Researcher: The helices of Golgi SNAP receptor complex member 1, from Pentapetalae, present acidic and basic side chains right beside a nonpolar patch. How does one nanobody satisfy all of them?

The target: MEVSSSWDALRKQARKLEAQLDEQMNSYRKVVSTKVSTKSDTTETDLESGIDQLLKQLQQLNSQMQAWVSSGGSEMVSHTLTRHQEILQDLTQVLWVLNQ

The starting nanobody: QVQLQESGGGLVQAGGSLRLSCAASGNTISTYAVGWYRQAPGKERELVASINSGGRTNYADSVKGRFTISRDNAKNTVYLQMNSLKPEDTAVYYCAAVRSKLGIIFPEYEDEYNYWGQGTQVTVSS

The predicted pose of the binder on its target:
Amino acid sequence: MEVSSSWDALRKQARKLEAQLDEQMNSYRKVVSTKVSTKSDTTETDLESGIDQLLKQLQQLNSQMQAWVSSGGSEMVSHTLTRHQEILQDLTQVLWVLNQ
Amino acid sequence: QVQLQESGGGLVQAGGSLRLSCAASGNTISTYAVGWYRQAPGKERELVASINSGGRTNYADSVKGRFTISRDNAKNTVYLQMNSLKPEDTAVYYCAAVRSKLGIIFPEYEDEYNYWGQGTQVTVSS
């Protein structure tokens, strides 16, 4: 059987991805808000593609965290998971808004 | 790459007030979430108050209604206004920070803060 990561390892990995998303989403927001051209920008497309990949990775990681919690997590651990799920929802919403 | 320096601690009578300052240098505090922690002798360090880069705040139950955290980005400083002080508030107070540009991340754990000040002593006499 595959060895599962400890809760602290999963939590720290999620925070690392969230920090990367925070940086890239802020950069994307600046590019989108200052754009004066209707043509596709390679920088904008690269940032959006990178953000999409990080969001998929974060979703996968949140699923692993959910499995860990379901196997016997405490109330504190369950609260922490809920916070990470809310962050994922918020980041997804920011991307949706910026693409409108 | 941000450096934090606390000030404003000291000796005060119960019922008194102090304002702690956490001055940042090396980077703007506006892109950081900031927390105030305290540690009394023989106790674990505990969160007192926090404020994210978007301005949202959180307080420990033991200080709600008495303490106020605020940020002044123009002065690159975060404050902790402490009113109605009790002897139980006696501790070394630390400010801590972590980068967060969007104001979405709101740290819950002490180990999520990357930058720490050296601490300032607050002593409340009865």

Modeller: Its CDR3 loop spans the site, and each substitution is compared with the baseline, the best design so far. All structures and outcomes here are computed, with no experimental confirmation. Numbering runs sequentially along each chain, without an antibody scheme.

Researcher: The binder's Y109 rests against the target's R11 and T80, hydrogen bonding to T80. Does Y109F leave binding intact?

Modeller: Yes, predicted binding is essentially untouched. F109 keeps the R11 contact and loses T80, so the hydroxyl seems dispensable. The baseline keeps tyrosine.

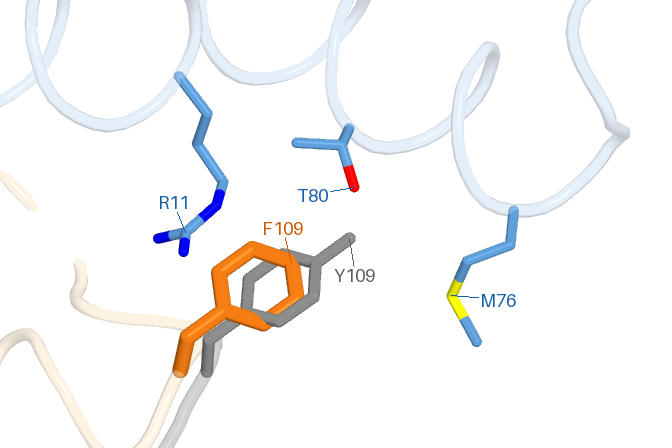
Y109F near the target's R11, M76 and T80, with the old side chain gray, the new one orange and target residues blue. These views use one predicted model apiece and draw its polar contacts as dashes; only those that persist from model to model count as bonds in the text.

Researcher: The binder's I104 lies on the target's I87, D90 and L91, and I105 on R15 and E18. True or false: I104F+I105P would outperform the baseline.

Modeller: False, it is predicted to underperform badly, with no reliable placement on the target. A bulky ring might crowd the patch, or proline might distort the loop, but this trial cannot separate them.

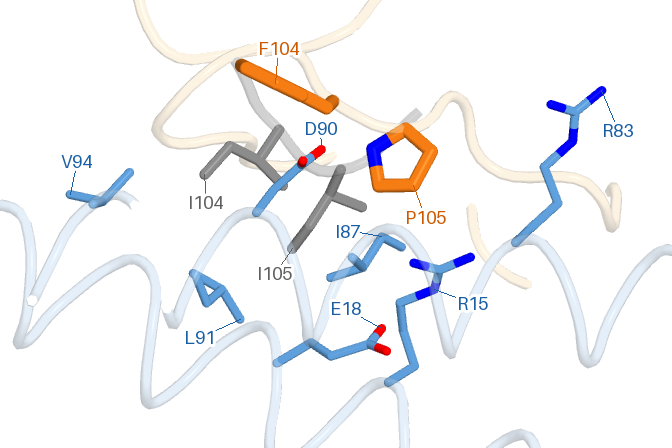
I104F+I105P laid onto the baseline pose, near the target's R15, E18, I87 and L91.

Researcher: Back to the tyrosine against R11 and T80. Is Y109S likely to be harmful?

Modeller: Yes, likely very harmful, and no dependable complex emerges. Since phenylalanine is tolerated, the ring is probably what counts, offering the target's R11 a broad face that serine lacks.

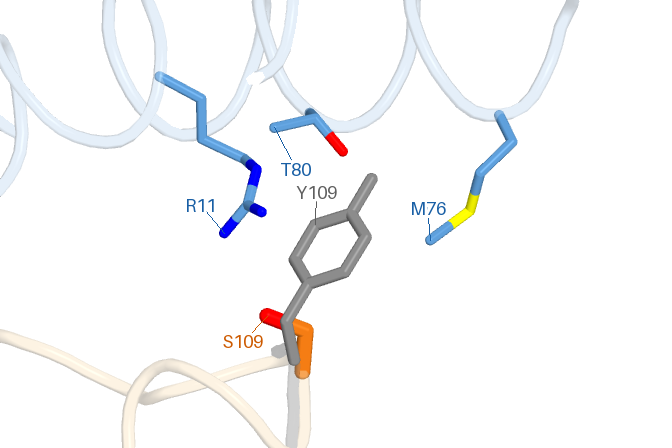
Y109S laid onto the baseline pose, near the target's R11, M76 and T80.

Researcher: The binder's L102 touches the target's D22, M25 and N26, with a backbone hydrogen bond to D22. Could L102R+Y109G, which also replaces the tyrosine on R11 and T80, give a tighter hold?

Modeller: No, the predicted hold is far looser and the pose uncertain. Losing the ring at 109 may be enough, so the arginine's share is unknown.

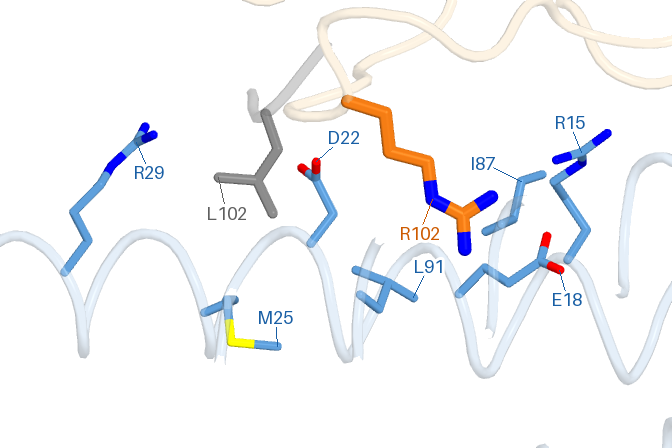
L102R laid onto the baseline pose, near the target's D22, M25 and R29.

Researcher: Does L102K alone, at that spot beside D22, M25 and N26, leave affinity intact?

Modeller: No, predicted affinity drops sharply, without a convincing pose. Although D22 is acidic, leucine's nonpolar contact with M25 probably matters more, and the target's nearby R29 could repel lysine.

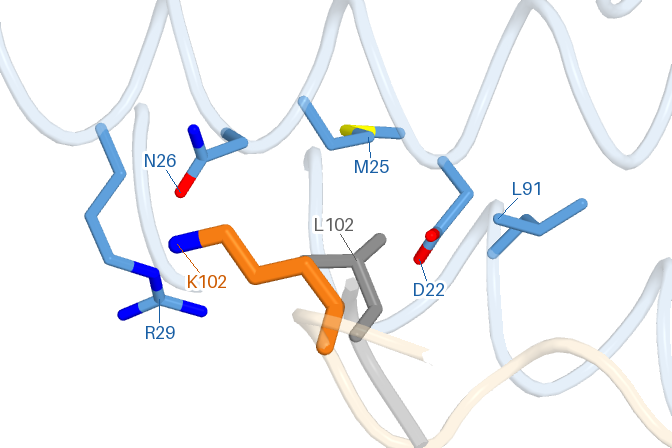
L102K near the target's D22, M25, N26 and R29.

Researcher: The binder's E108 and E112 form salt bridges with the target's R83 and R15, respectively. Would E108D+E112Q be preferred over the baseline?

Modeller: No, the baseline is predicted to bind far better, and the variant has no trustworthy placement. One acid is shortened and the other neutralized, so either pairing could suffer.

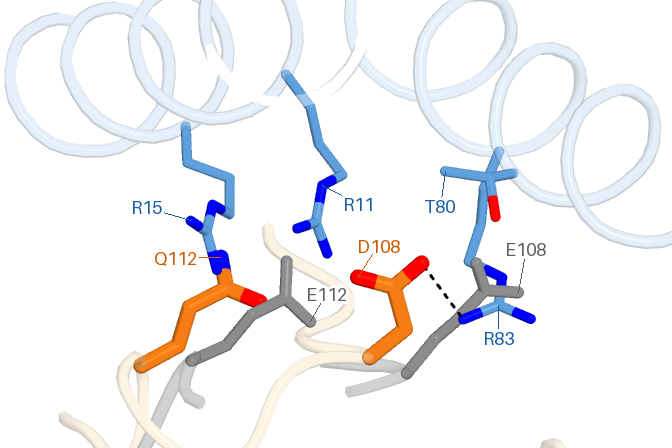
E108D+E112Q near the target's R11, R15 and R83.

Researcher: Does L102H, replacing the leucine against D22, M25 and N26, leave binding intact?

Modeller: No, it severely impairs predicted binding and leaves the pose unresolved. A flat, polar ring appears to be another poor replacement for leucine's nonpolar branch.

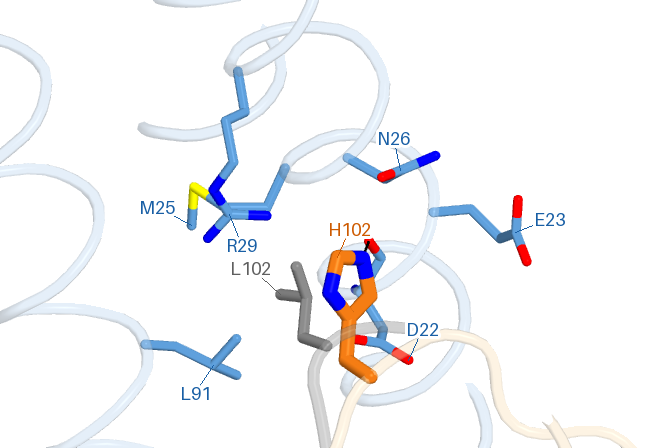
L102H near the target's D22, M25, N26 and R29.

Researcher: True or false: E112I, replacing the glutamate paired with the target's R15, would outperform the baseline.

Modeller: False, it is expected to do far worse, and it finds no reliable pose. Isoleucine cannot form the salt bridge, and its branched shape may also sit poorly in the loop.

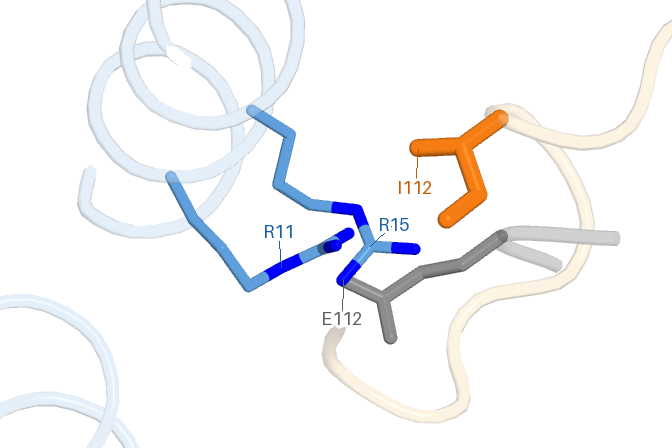
E112I near the target's R11 and R15.

Researcher: I105 contacts the target's R15 and E18, while E112 pairs with R15. Is I105L+E112G likely to be harmful?

Modeller: Yes, likely harmful. L105 lies against E18 and D22, and G112 only grazes R15. Both positions give up their grip on that arginine, which may explain the loss, though neither can be singled out.

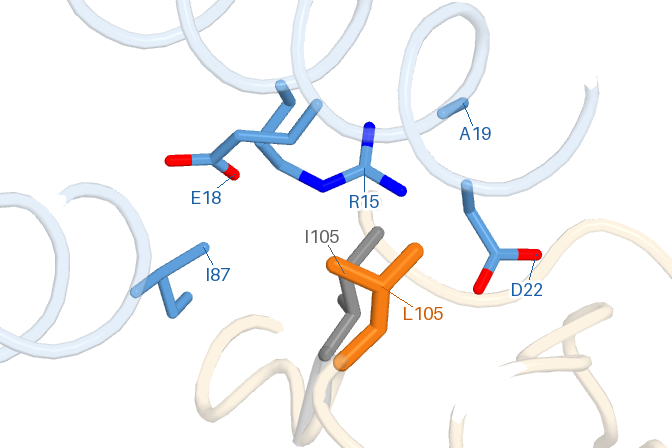
I105L near the target's R15, E18 and D22.

Researcher: The binder's K101 touches the target's N26, forms a salt bridge with E23 and hydrogen bonds to D22 through its backbone. Could K101P give a tighter hold?

Modeller: Yes, the predicted hold is tighter, and this becomes the baseline. P101 loses both bonds but nestles against D22, E23 and N26, while the binder's R99 takes over the E23 salt bridge. Proline may also steady the loop.

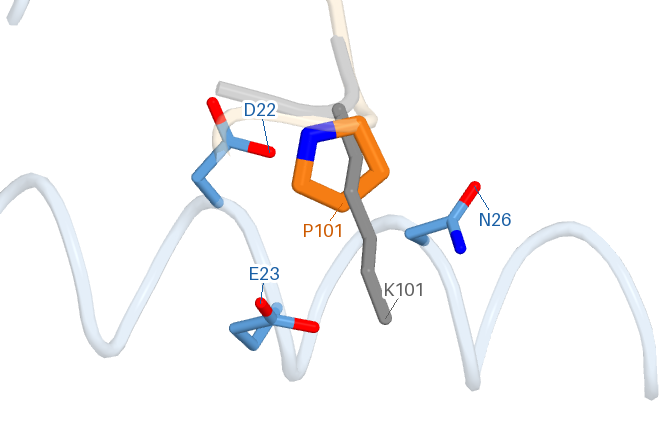
K101P near the target's D22, E23 and N26.

Researcher: With R99 now paired to the target's E23, does R99K leave affinity intact?

Modeller: Yes, computed affinity is intact. K99 still touches E23 without the salt bridge, suggesting that this pairing contributes little. The baseline keeps arginine.

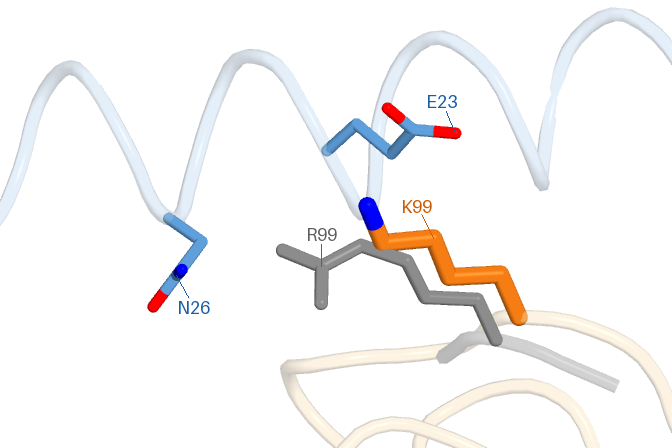
R99K near the target's E23 and N26.

Researcher: The binder's F106 makes a backbone hydrogen bond to the target's R83. Would F106E be preferred over the baseline?

Modeller: Yes, it is predicted to bind better and is carried forward. E106 forms a salt bridge with R83, touches I87 and bonds to R15 through its backbone. An acid plausibly suits these arginines. Elsewhere, the binder's E108 gains a salt bridge with R11, Y109 loses its T80 bond, and R56 comes close to the target's R83.

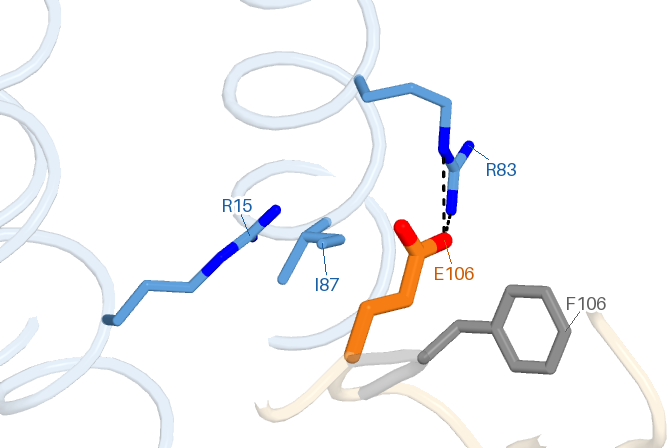
F106E near the target's R15, R83 and I87.

Researcher: E108 now pairs with the target's R11 and R15. Does E108D leave binding intact?

Modeller: Yes, the prediction is essentially unchanged, and glutamate stays. D108 pairs with R83 instead, while E112 regains its R15 salt bridge. The acids seem able to trade partners. That casts suspicion on E112Q in the earlier pair, although the baseline has changed since.

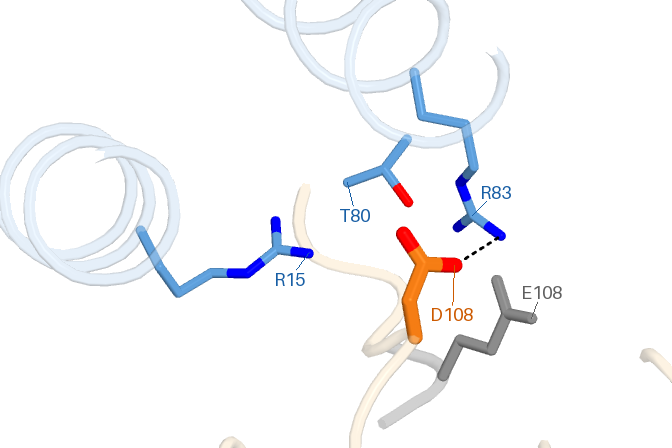
E108D near the target's R15, T80 and R83, with the old binder laid onto the new pose.

Researcher: L102 currently rests on the target's D22 and M25. True or false: L102N would outperform the baseline.

Modeller: False, it is predicted to underperform. N102 hydrogen bonds to D22 and R29 but gives up M25, and farther along Y109 loses contact with K12 and R15. As with lysine and histidine, polarity apparently cannot make up for leucine's nonpolar fit.

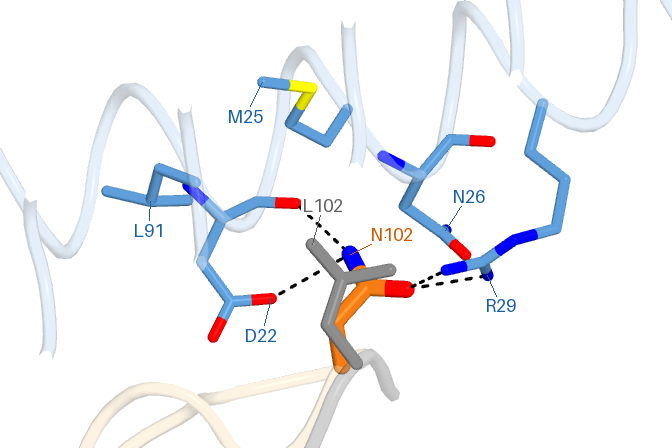
L102N near the target's D22, M25 and R29.

Researcher: The binder's S100 only brushes the target's D22. Is S100N likely to be harmful?

Modeller: No, likely neutral. N100 makes equally little contact, so the position seems peripheral, and the baseline is unchanged.

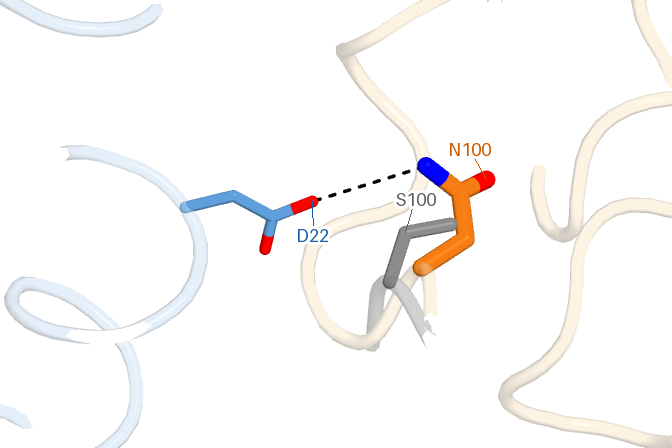
S100N near the target's D22.

Researcher: In CDR2, the binder's R56 lies against the target's R83, positive beside positive. Could R56Y give a tighter hold?

Modeller: No, the modelled hold is looser. Y56 makes no lasting target contact, and E108 and Y109 both lose R15, although E112 gains it and D111 pairs with K12. The arginines' contact may outweigh their repulsion, but the contacts do not settle the cause.

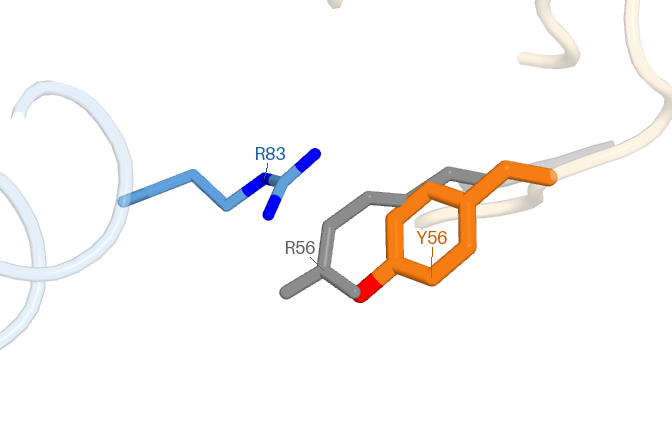
R56Y near the target's R83.

Researcher: The binder's D111 now has no consistent target contact, and E112 just skims R15 and A19. Does D111W+E112T leave affinity intact?

Modeller: No, predicted affinity drops steeply. W111 lies against R11, K12 and R15, while T112 hardly reaches R15. Removing both acids beside this basic cluster may cost more than the new contact returns, though neither substitution is isolated.

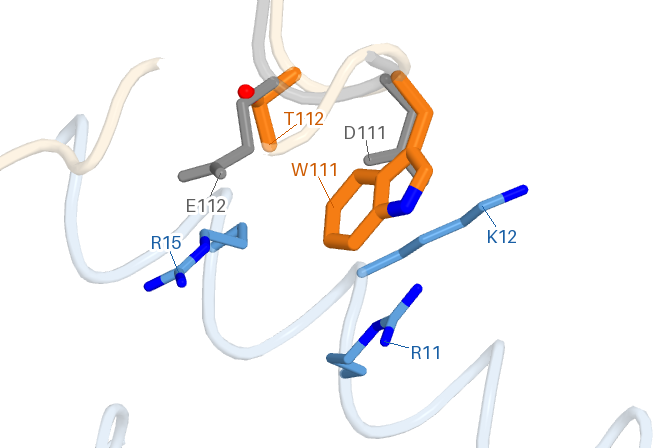
D111W+E112T near the target's R11, K12 and R15, with the old binder laid onto the new pose.

Researcher: S100 brushes the target's D22, and P101 currently touches N26. Would S100N+P101Y be preferred over the baseline?

Modeller: Yes, it is predicted to bind far better and becomes the baseline. Y101 spreads across D22, E23 and N26 and restores the backbone bond to D22 that proline cannot donate. L102 also reaches the target's V94. N100 remains marginal and is neutral alone, so tyrosine probably supplies the gain.

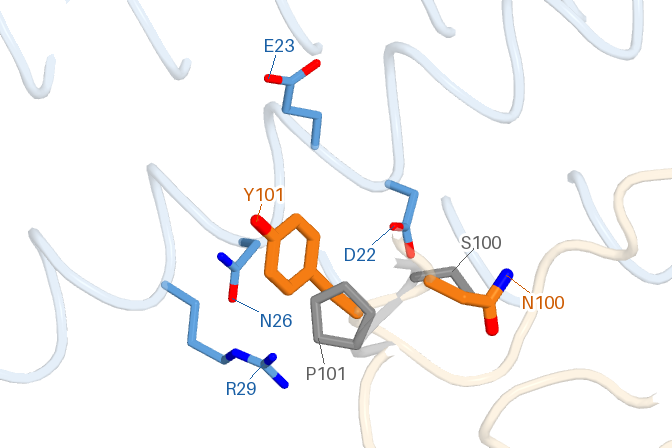
S100N+P101Y near the target's D22, E23, N26 and R29.

Researcher: Which design is best overall?

Modeller: That last one, which differs from the start by S100N+K101Y+F106E. It is predicted to bind far better than the start, with a confidently modelled interface.

Its sequence: QVQLQESGGGLVQAGGSLRLSCAASGNTISTYAVGWYRQAPGKERELVASINSGGRTNYADSVKGRFTISRDNAKNTVYLQMNSLKPEDTAVYYCAAVRNYLGIIEPEYEDEYNYWGQGTQVTVSS

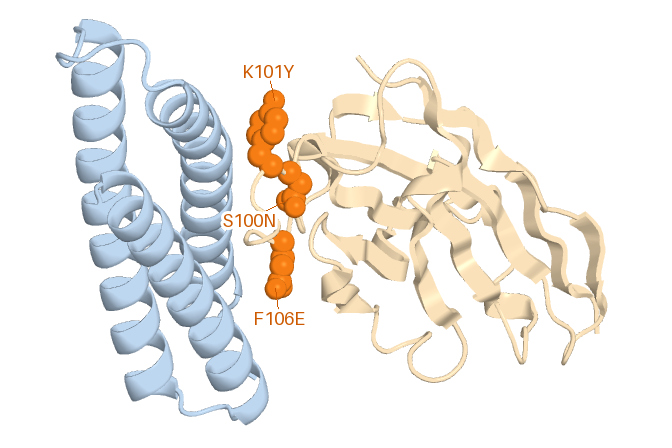
The whole final complex, with the target pale blue, the binder pale orange and side chains that differ from the start as orange spheres.

Researcher: What does this target want from a binder?

Modeller: The predictions favor tyrosine at binder position 101, covering the target's D22, E23 and N26, and leucine at 102 against M25 and V94, with both backbones bonding to D22. The best design also keeps I104 on the I87 and L91 patch and I105 against E18, A19, D22 and L91, though neither is varied alone.

On the basic side, they favor an acid at 106 for R83, an acid at 108, and an aromatic ring at 109 against R11. R56 and E112 are worth keeping despite their unpromising final contacts, while 99 and 100 tolerate conservative changes. The predictions argue against polar or charged side chains at 102, small ones at 109, and stripping acids from the stretch of loop facing R11, K12 and R15.